The target is methylated-DNA--protein-cysteine methyltransferase.

Target sequence: MMHPTIYWTEMSSPIGPLVLMATDSGLCKIEFGGFAQREDKLRNWINSWFPKGTGIAQDQPAEHVILKEAEAQLKRYFAGELQIFTVKLDMRGTPFQTRVWQALLEVPYGESRSYKHIAGAIEQPKAVRAVGGANNRNPVPLIVPCHRIIGAGGAMVGYGGGLDIKTSLLELERQ

Starting minibinder sequence: SIKEIMSEIGDRMIDVINELDDEELEEEVFKLYDKFVDLVGQKGDDDPELDKIYDEMEKMMDKVEKWKEQQ

Here is the predicted structure of the unmutated complex.
């Protein structure tokens, strides 16, 4: 038995249902929407990043330590009571994507940065479009703060979860 | 695995974009990179579309090397 089991739970939130997924190493996915509507997408994602035969198991209500902690921190975040997440992450992606997501983690709660800033921070200043692509493919939104990255001059530009969600999260963090 | 090899090539393609001074070649490199990133996140290791994109990525890197030799 060399394949991990991926556990998932669904939680409600002010921005709609969220699916949380974890391995024993950490939280690996947050998906906007409910599991029933997102199942095919999530299974394709698992098939892409995990070995064949990787199991998936529902953990509802969440008893897996990573999912339980992530759900609790997200509830406090949405209540305006948490600014810094401490749940372990197990992010899957290319080395470039991982560099981008690590740079996103350094953007403080309540602040914003440009895509150019992130490209500069990873020492690839011409790769602004690729940074945008990595930002839009962030597997753990909310906790890895892709919503804190905005266009030049403060413009709200495209992204993975909807501009309404991005705006709502930025407003939450400014309170 | 094939995805690890392809991801290393993909990272080199991004590095090359930082080195290129040719907008048309930069666009070609980026378009192929973006196609790869979509497929790597959606297809399993055995999918023949990955083999096809891998071949295109290697050919693109050969094209970039020829461009560099001409500078």
């Amino acid at each position: 038995m060399m394949h991990p089991t991926i556990y998932w739970t669904e939680m409600s939130s002010p921005i709609g249902p969220l699916v949380l997924m974890a391995t024993d190493s950490g939280l690996c996915k947050i998906e906007f929407g409910g599991f029933a509507q997102r199942e095919d997408k999530l299974r394709n994602w698992i098939n892409s990043w995990f070995p064949k035969g990787t199991g998936i198991a529902q953990d509802q209500p969440a008893e897996h330590v990573i999912l339980k902690e992530a759900e609790a921190q997200l509830k406090r975040y949405f209540a305006g009571e948490l600014q810094i997440f401490t749940v372990k992450l197990d992010m899957r992606g290319t080395p470039f994507q991982t560099r981008v997501w690590q740079a996103l983690l350094e953007v403080p709660y309540g602040e914003s940065r440009s895509y150019k800033h992130i490209a500069g921070a990873i020492e690839q200043p011409k790769a602004v479009r690729a940074v945008g692509g990595a930002n839009n493919r962030n597997p753990v939104p909310l906790i890895v703060p892709c919503h804190r990255i905005i266009g030049a001059g403060g413009a709200m530009v495209g992204y993975g979860g909807g501009l309404d969600i991005k705006t709502s999260l930025l407003e939450l963090e400014r309170q | 695995s094939i995805k690890e090899i392809m991801s290393e090539i993909g990272d080199r393609m991004i590095d090359v974009i930082n080195e290129l001074d040719d907008e048309e070649l930069e666009e070609e490199v980026f378009k192929l990179y973006d196609k790869f990133v979509d497929l790597v996140g959606q297809k399993g290791d055995d999918d023949p579309e990955l083999d096809k994109i891998y071949d295109e990525m290697e050919k693109m890197m050969d094209k970039v090397e020829k461009w560099k030799e001409q500078q």

All structures and binding outcomes described here are computed predictions, untested by experiment.

## Position 33

Binding is examined for the tyrosine 33 to phenylalanine variant, and the prediction is a loss relative to the starting design, which remains the baseline. On binder helix 2, Tyr33 only grazes the target's Thr94, Phe96 and Ala130. Phenylalanine packs against Phe96, but binder Ser7 loses its contact with Thr94, which may outweigh that gain.

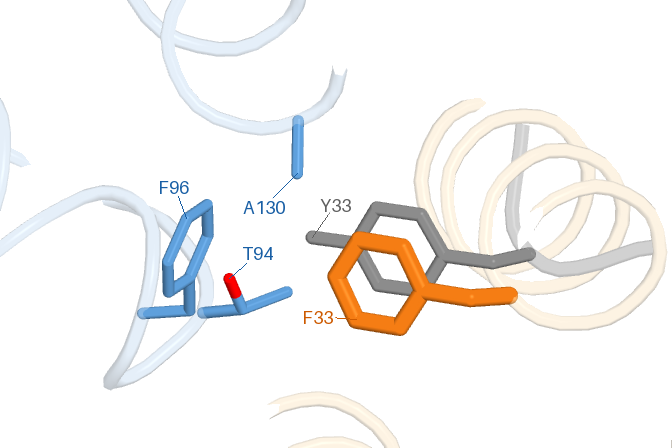
Tyrosine 33 to phenylalanine, with the old side chain in gray, the new one in orange, and target Thr94, Phe96 and Ala130 in blue. Each close-up shows one of several predicted models, with close polar atoms joined by dashes; only those that persist from model to model count as bonds in the text.

## Position 11

If aspartate 11 is changed to glutamate, binding is predicted to be far better, and this variant becomes the baseline. Both helix 1 acids contact target Pro95, hydrogen-bond to the Phe96 backbone and form a salt bridge with Arg99. Packing against Phe96 is lost, as are the contacts of binder Ser7 and Asp15 with target Thr94 and Gln124, while binder Ile17 now meets target Ala127. The extra methylene may let the helix settle more favorably while preserving the charge pair.

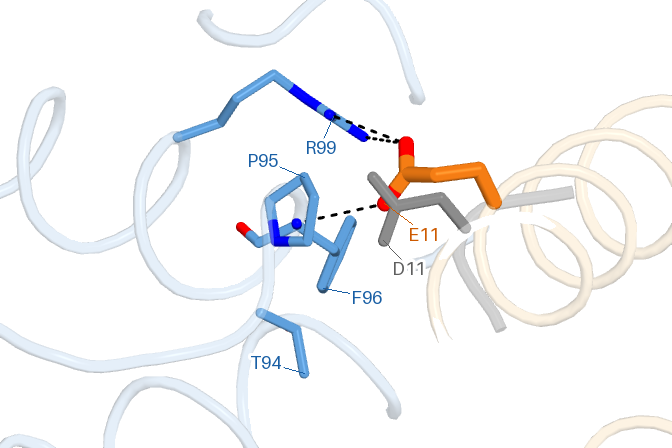
Aspartate 11 to glutamate, beside target Thr94, Pro95, Phe96 and Arg99.

## Position 30

With phenylalanine 30 changed to leucine, predicted affinity falls sharply. The ring on helix 2 rests against target Arg129 and Ala130, whereas leucine reaches only Arg129, and binder Ile17 leaves target Ala127. The smaller side chain probably covers too little of this surface.

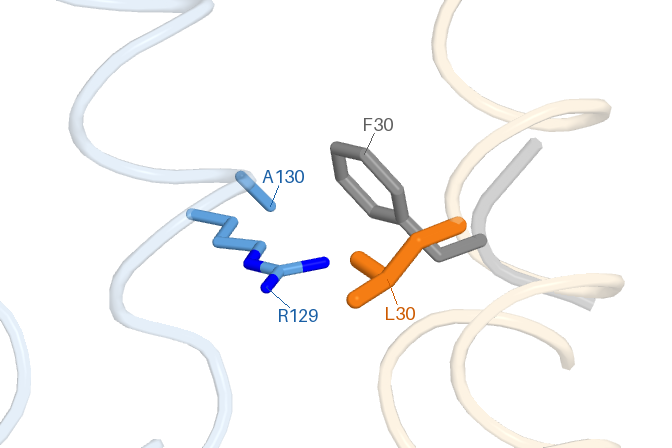
Phenylalanine 30 to leucine, with target Arg129 and Ala130.

## Position 26

Modelled affinity after changing glutamate 26 to arginine is reduced. Glu26, on helix 2, has little contact with target Lys126, but arginine brings a positive charge close to that lysine, which suggests repulsion.

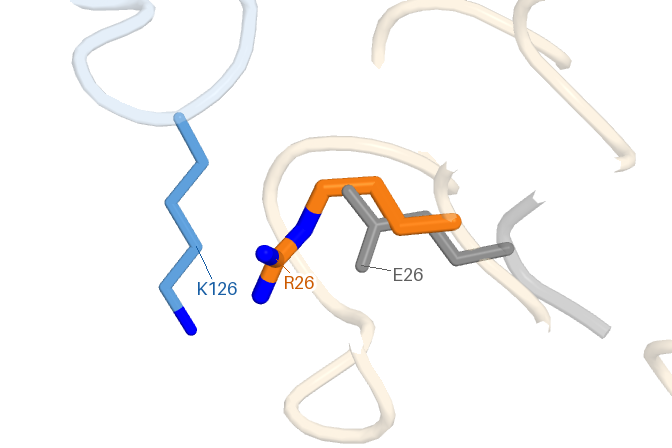
Glutamate 26 to arginine, near target Lys126.

## Positions 7 and 18

For the variant combining serine 7 to aspartate and asparagine 18 to glutamate, both on helix 1, the computed result is a loss of binding. Asp7 packs against target Pro95, which serine only brushes. Glu18 lies against target Lys126, giving up asparagine's contact with Gln124 and hydrogen bond to the Lys126 backbone. Binder Glu11 and Leu20 also lose hydrogen bonds and Ile17 its packing, although Ile14 gains contact with target Ala130. This comparison cannot separate the two substitutions.

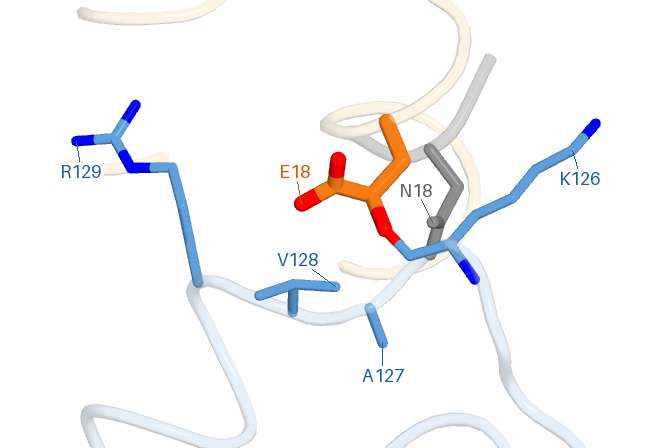
Asparagine 18 to glutamate, with the old binder superimposed on the new pose beside target Lys126, Ala127, Val128 and Arg129.

## Positions 18 and 30

If asparagine 18 is changed to glutamine and phenylalanine 30 to asparagine, binding is expected to be far poorer. Gln18 retains the old contacts and adds packing against target Lys126, but Asn30 keeps only target Arg129, losing Ala130. Binder Ile17 shifts from target Ala127 to Lys126, and binder Asp15 and Glu26 gain polar contacts. The earlier leucine variant makes the missing ring a plausible cause, though it is not isolated here.

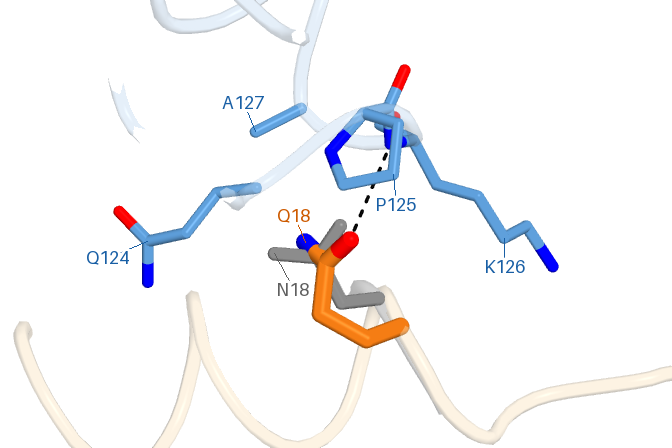
Asparagine 18 to glutamine, with target Gln124, Pro125, Lys126 and Ala127.

## Position 38

With aspartate 38 changed to phenylalanine, predicted affinity falls. Asp38, on helix 2, forms a salt bridge with target Arg137. The uncharged ring scarcely reaches that arginine and apparently offers little in exchange.

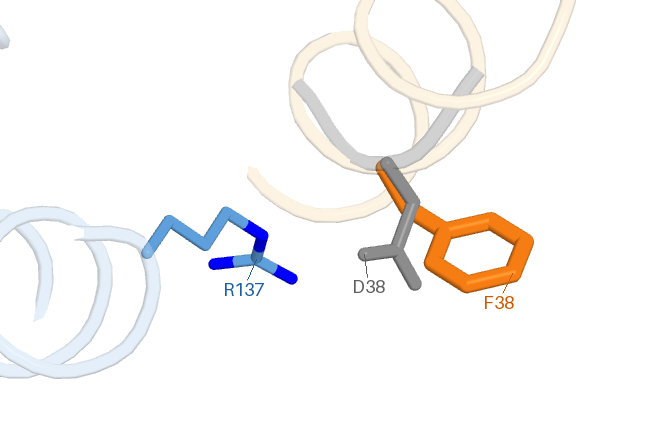
Aspartate 38 to phenylalanine, beside target Arg137.

## Positions 3 and 11

Computed affinity after changing lysine 3 to arginine and glutamate 11 to alanine is greatly reduced. In the baseline, Lys3 on helix 1 hydrogen-bonds to the backbone of target Ser48, and Glu11 engages target Pro95, Phe96 and Arg99. The variant cannot be placed reliably on the target, so its contacts are unknown. Alanine lacks the carboxylate behind Glu11's polar interactions, but either substitution could contribute.

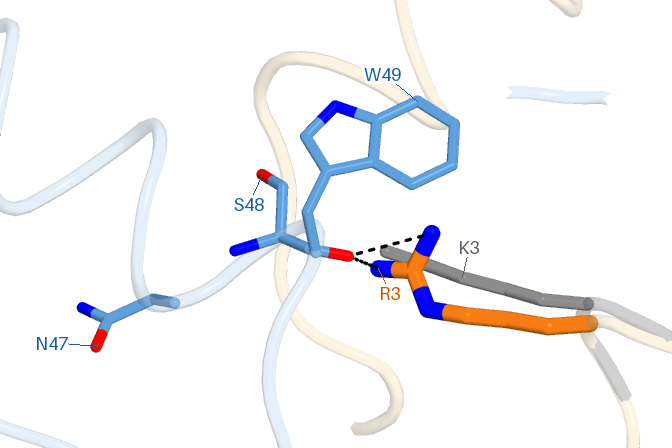
Lysine 3 to arginine, with target Asn47, Ser48 and Trp49.

## Position 46

For the aspartate 46 to lysine variant, the prediction is a large loss of binding. A salt bridge from this binder loop to target Lys52 gives way to two neighboring positive charges, which probably repel. Binder Ile17 also loses contact with target Ala127.

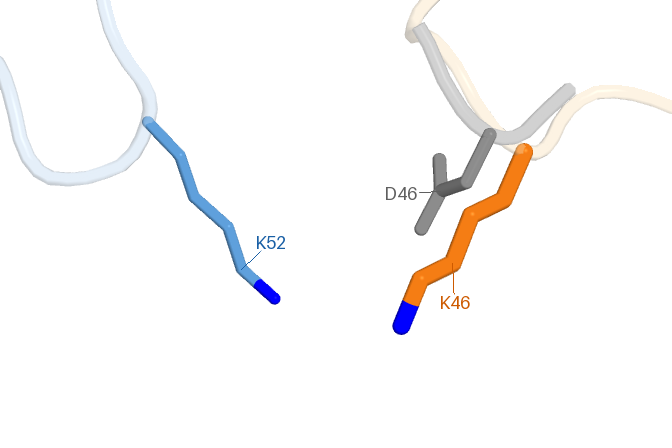
Aspartate 46 to lysine, near target Lys52.

## Positions 11 and 30

If glutamate 11 is changed to lysine and phenylalanine 30 to glutamate, binding is predicted to be far poorer. No reliable bound arrangement emerges, so only the old contacts offer clues. Lysine would put a positive charge where Glu11 pairs with target Arg99, and glutamate would remove the ring covering target Arg129 and Ala130.

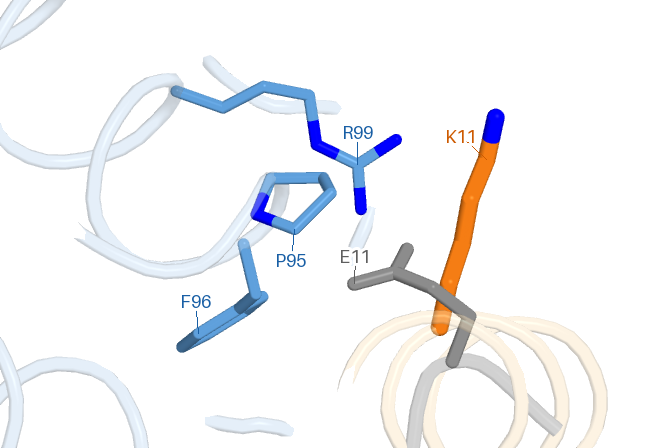
Glutamate 11 to lysine, with target Pro95, Phe96 and Arg99.

## Position 27

With glutamate 27 changed to histidine, modelled affinity declines. The salt bridge from this helix 2 position to target Arg129 becomes a hydrogen bond, as suits a mostly neutral side chain. Binder Glu26 pairs with the arginine instead, but apparently does not compensate fully.

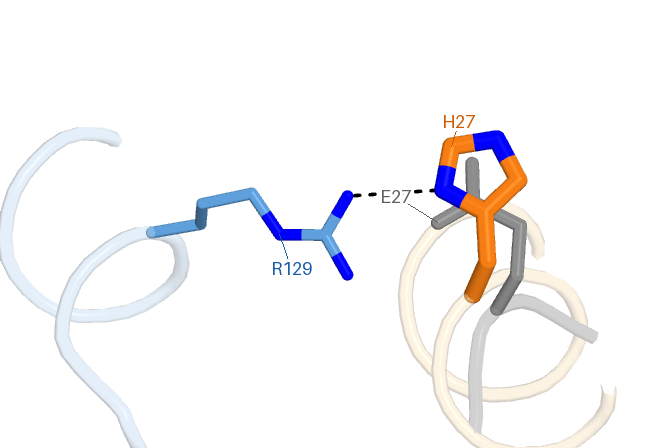
Glutamate 27 to histidine, beside target Arg129.

## Positions 20 and 36

Predicted affinity after changing leucine 20 to isoleucine and phenylalanine 36 to tyrosine is improved, and both substitutions join Glu11 in the baseline. Loop residue 20 loses its backbone hydrogen bond to target Lys126, and helix 2 residue 36 goes from packing against target Thr94 to merely skimming it. These diminished contacts do not explain the gain, and neither substitution can be credited alone.

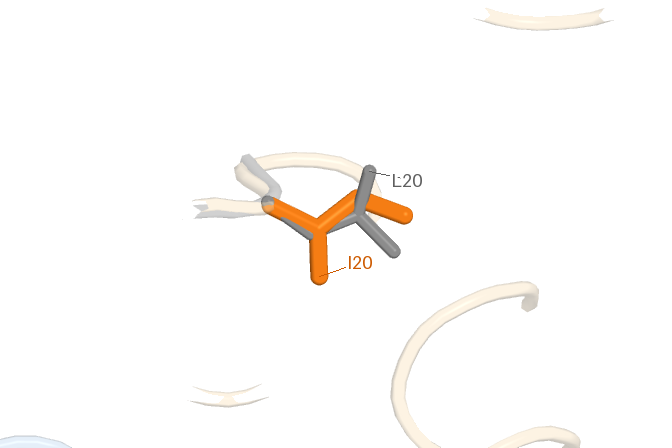
Leucine 20 to isoleucine, with no target residue near enough to be drawn.

## Position 44

For the glycine 44 to proline variant, computed binding is about level with the baseline, and the substitution is not carried forward. Either residue in this binder loop makes only marginal contact with target Asn47 and Ser48, which may explain why the more rigid proline is tolerated.

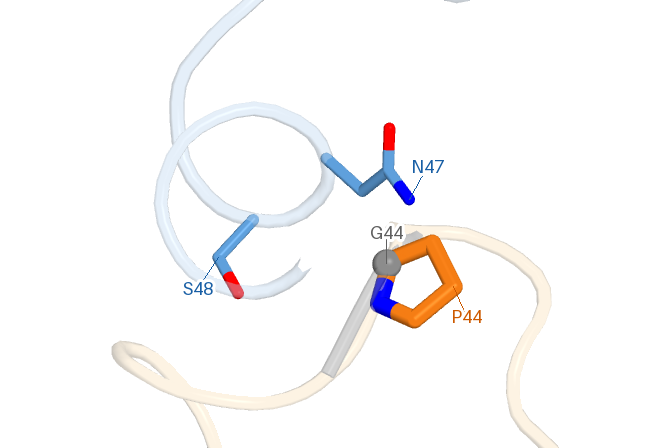
Glycine 44 to proline, near target Asn47 and Ser48.

## Position 18

If asparagine 18 is changed to glutamate on its own, binding is expected to be poorer. Glutamate preserves the contacts with target Gln124 and the Lys126 backbone, adding packing against Lys126 and a hydrogen bond to the Ala127 backbone. Binder Ile17, however, loses its contact with target Ala127, as in the earlier Glu18 variant. The local gains may come at the expense of this neighbor.

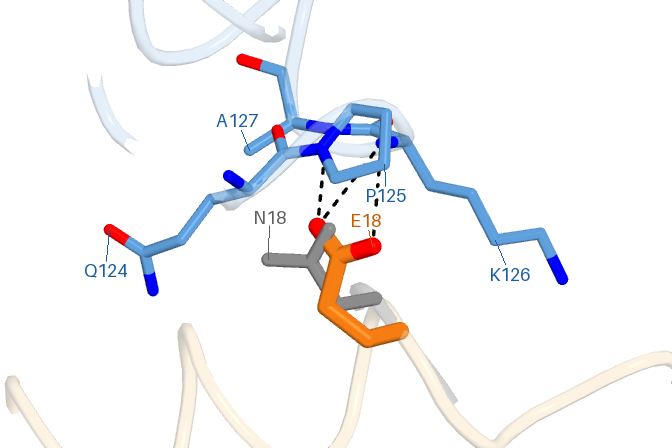
Asparagine 18 to glutamate, with target Gln124, Pro125, Lys126 and Ala127.

## Positions 11 and 30 revisited

With glutamate 11 changed to aspartate and phenylalanine 30 to tryptophan, predicted affinity falls steeply. Asp11 keeps the salt bridge with target Arg99 but loses Pro95 and Phe96, while Trp30 still covers target Arg129 and Ala130. Binder Ile17 and Asn18 lose packing, and Ile14 gains it. Since aspartate at position 11 is already disfavored on its own, tryptophan's share is uncertain.

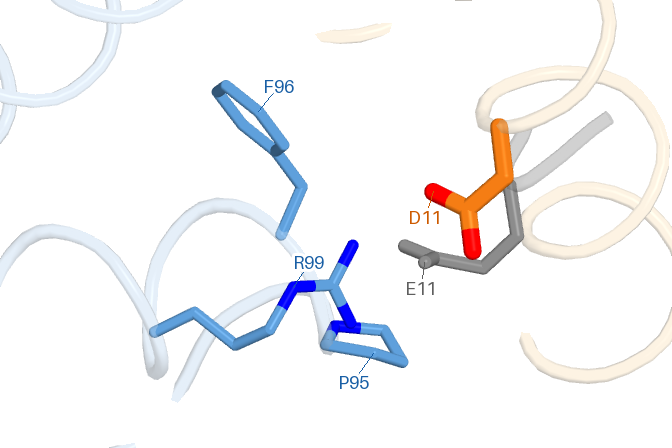
Glutamate 11 to aspartate, beside target Pro95, Phe96 and Arg99.

## Positions 38 and 42

Modelled affinity after changing aspartate 38 to tryptophan and glutamine 42 to histidine is essentially unchanged, and the baseline stands. Trp38 forfeits the salt bridge with target Arg137. Further along helix 2, His42 makes backbone hydrogen bonds to target Asn44 and Ser48, which glutamine hardly contacts, and binder Lys43 adds one to Ser48. These bonds may offset the lost charge pair.

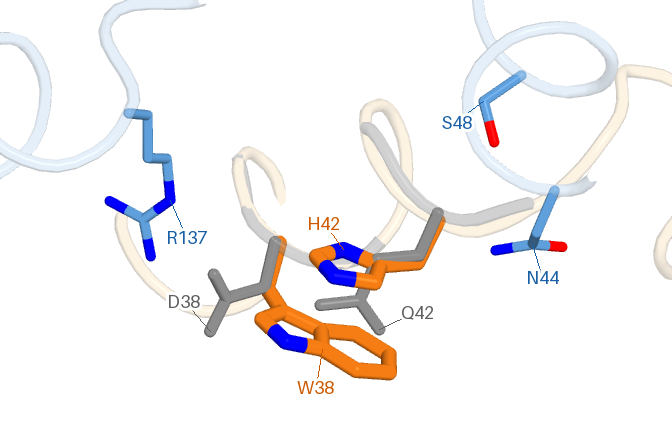
Glutamine 42 to histidine and aspartate 38 to tryptophan, with target Asn44, Ser48 and Arg137.

## The resulting design

The best design carries aspartate 11 to glutamate, leucine 20 to isoleucine and phenylalanine 36 to tyrosine. Its interface is modelled with confidence, and it is predicted to bind far better than the starting design.

Final sequence: SIKEIMSEIGERMIDVINEIDDEELEEEVFKLYDKYVDLVGQKGDDDPELDKIYDEMEKMMDKVEKWKEQQ

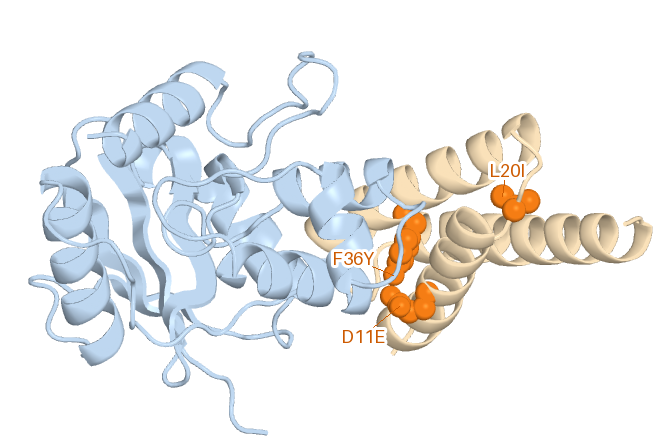
The final complex, with the target in pale blue, the binder in pale orange and the side chains that differ from the start as orange spheres.

The predictions favor a binder that presents acids to this target's basic residues. At position 11, glutamate is strongly preferred to aspartate, and it engages target Arg99, Pro95 and the Phe96 backbone. Binder Glu27 pairs with target Arg129, and binder Asp34 and Asp38 with target Arg137.

They also favor phenylalanine at position 30, over target Arg129 and Ala130, and asparagine at position 18, beside an Ile17 that rests on target Ala127. Binder Ile14, Val37 and Val40 add nonpolar packing against target Phe96, Arg137 and Trp49, respectively, while binder Lys3 and Gly41 hydrogen-bond to target Ser48, although no variant isolates these supporting contacts.

The predictions disfavor positive charges at binder positions 26 and 46, which face target lysines, as well as smaller side chains at 30 and glutamate at 18. Removing the acid at 27 or 38 is also unfavorable, though new contacts elsewhere may make up for the loss at 38.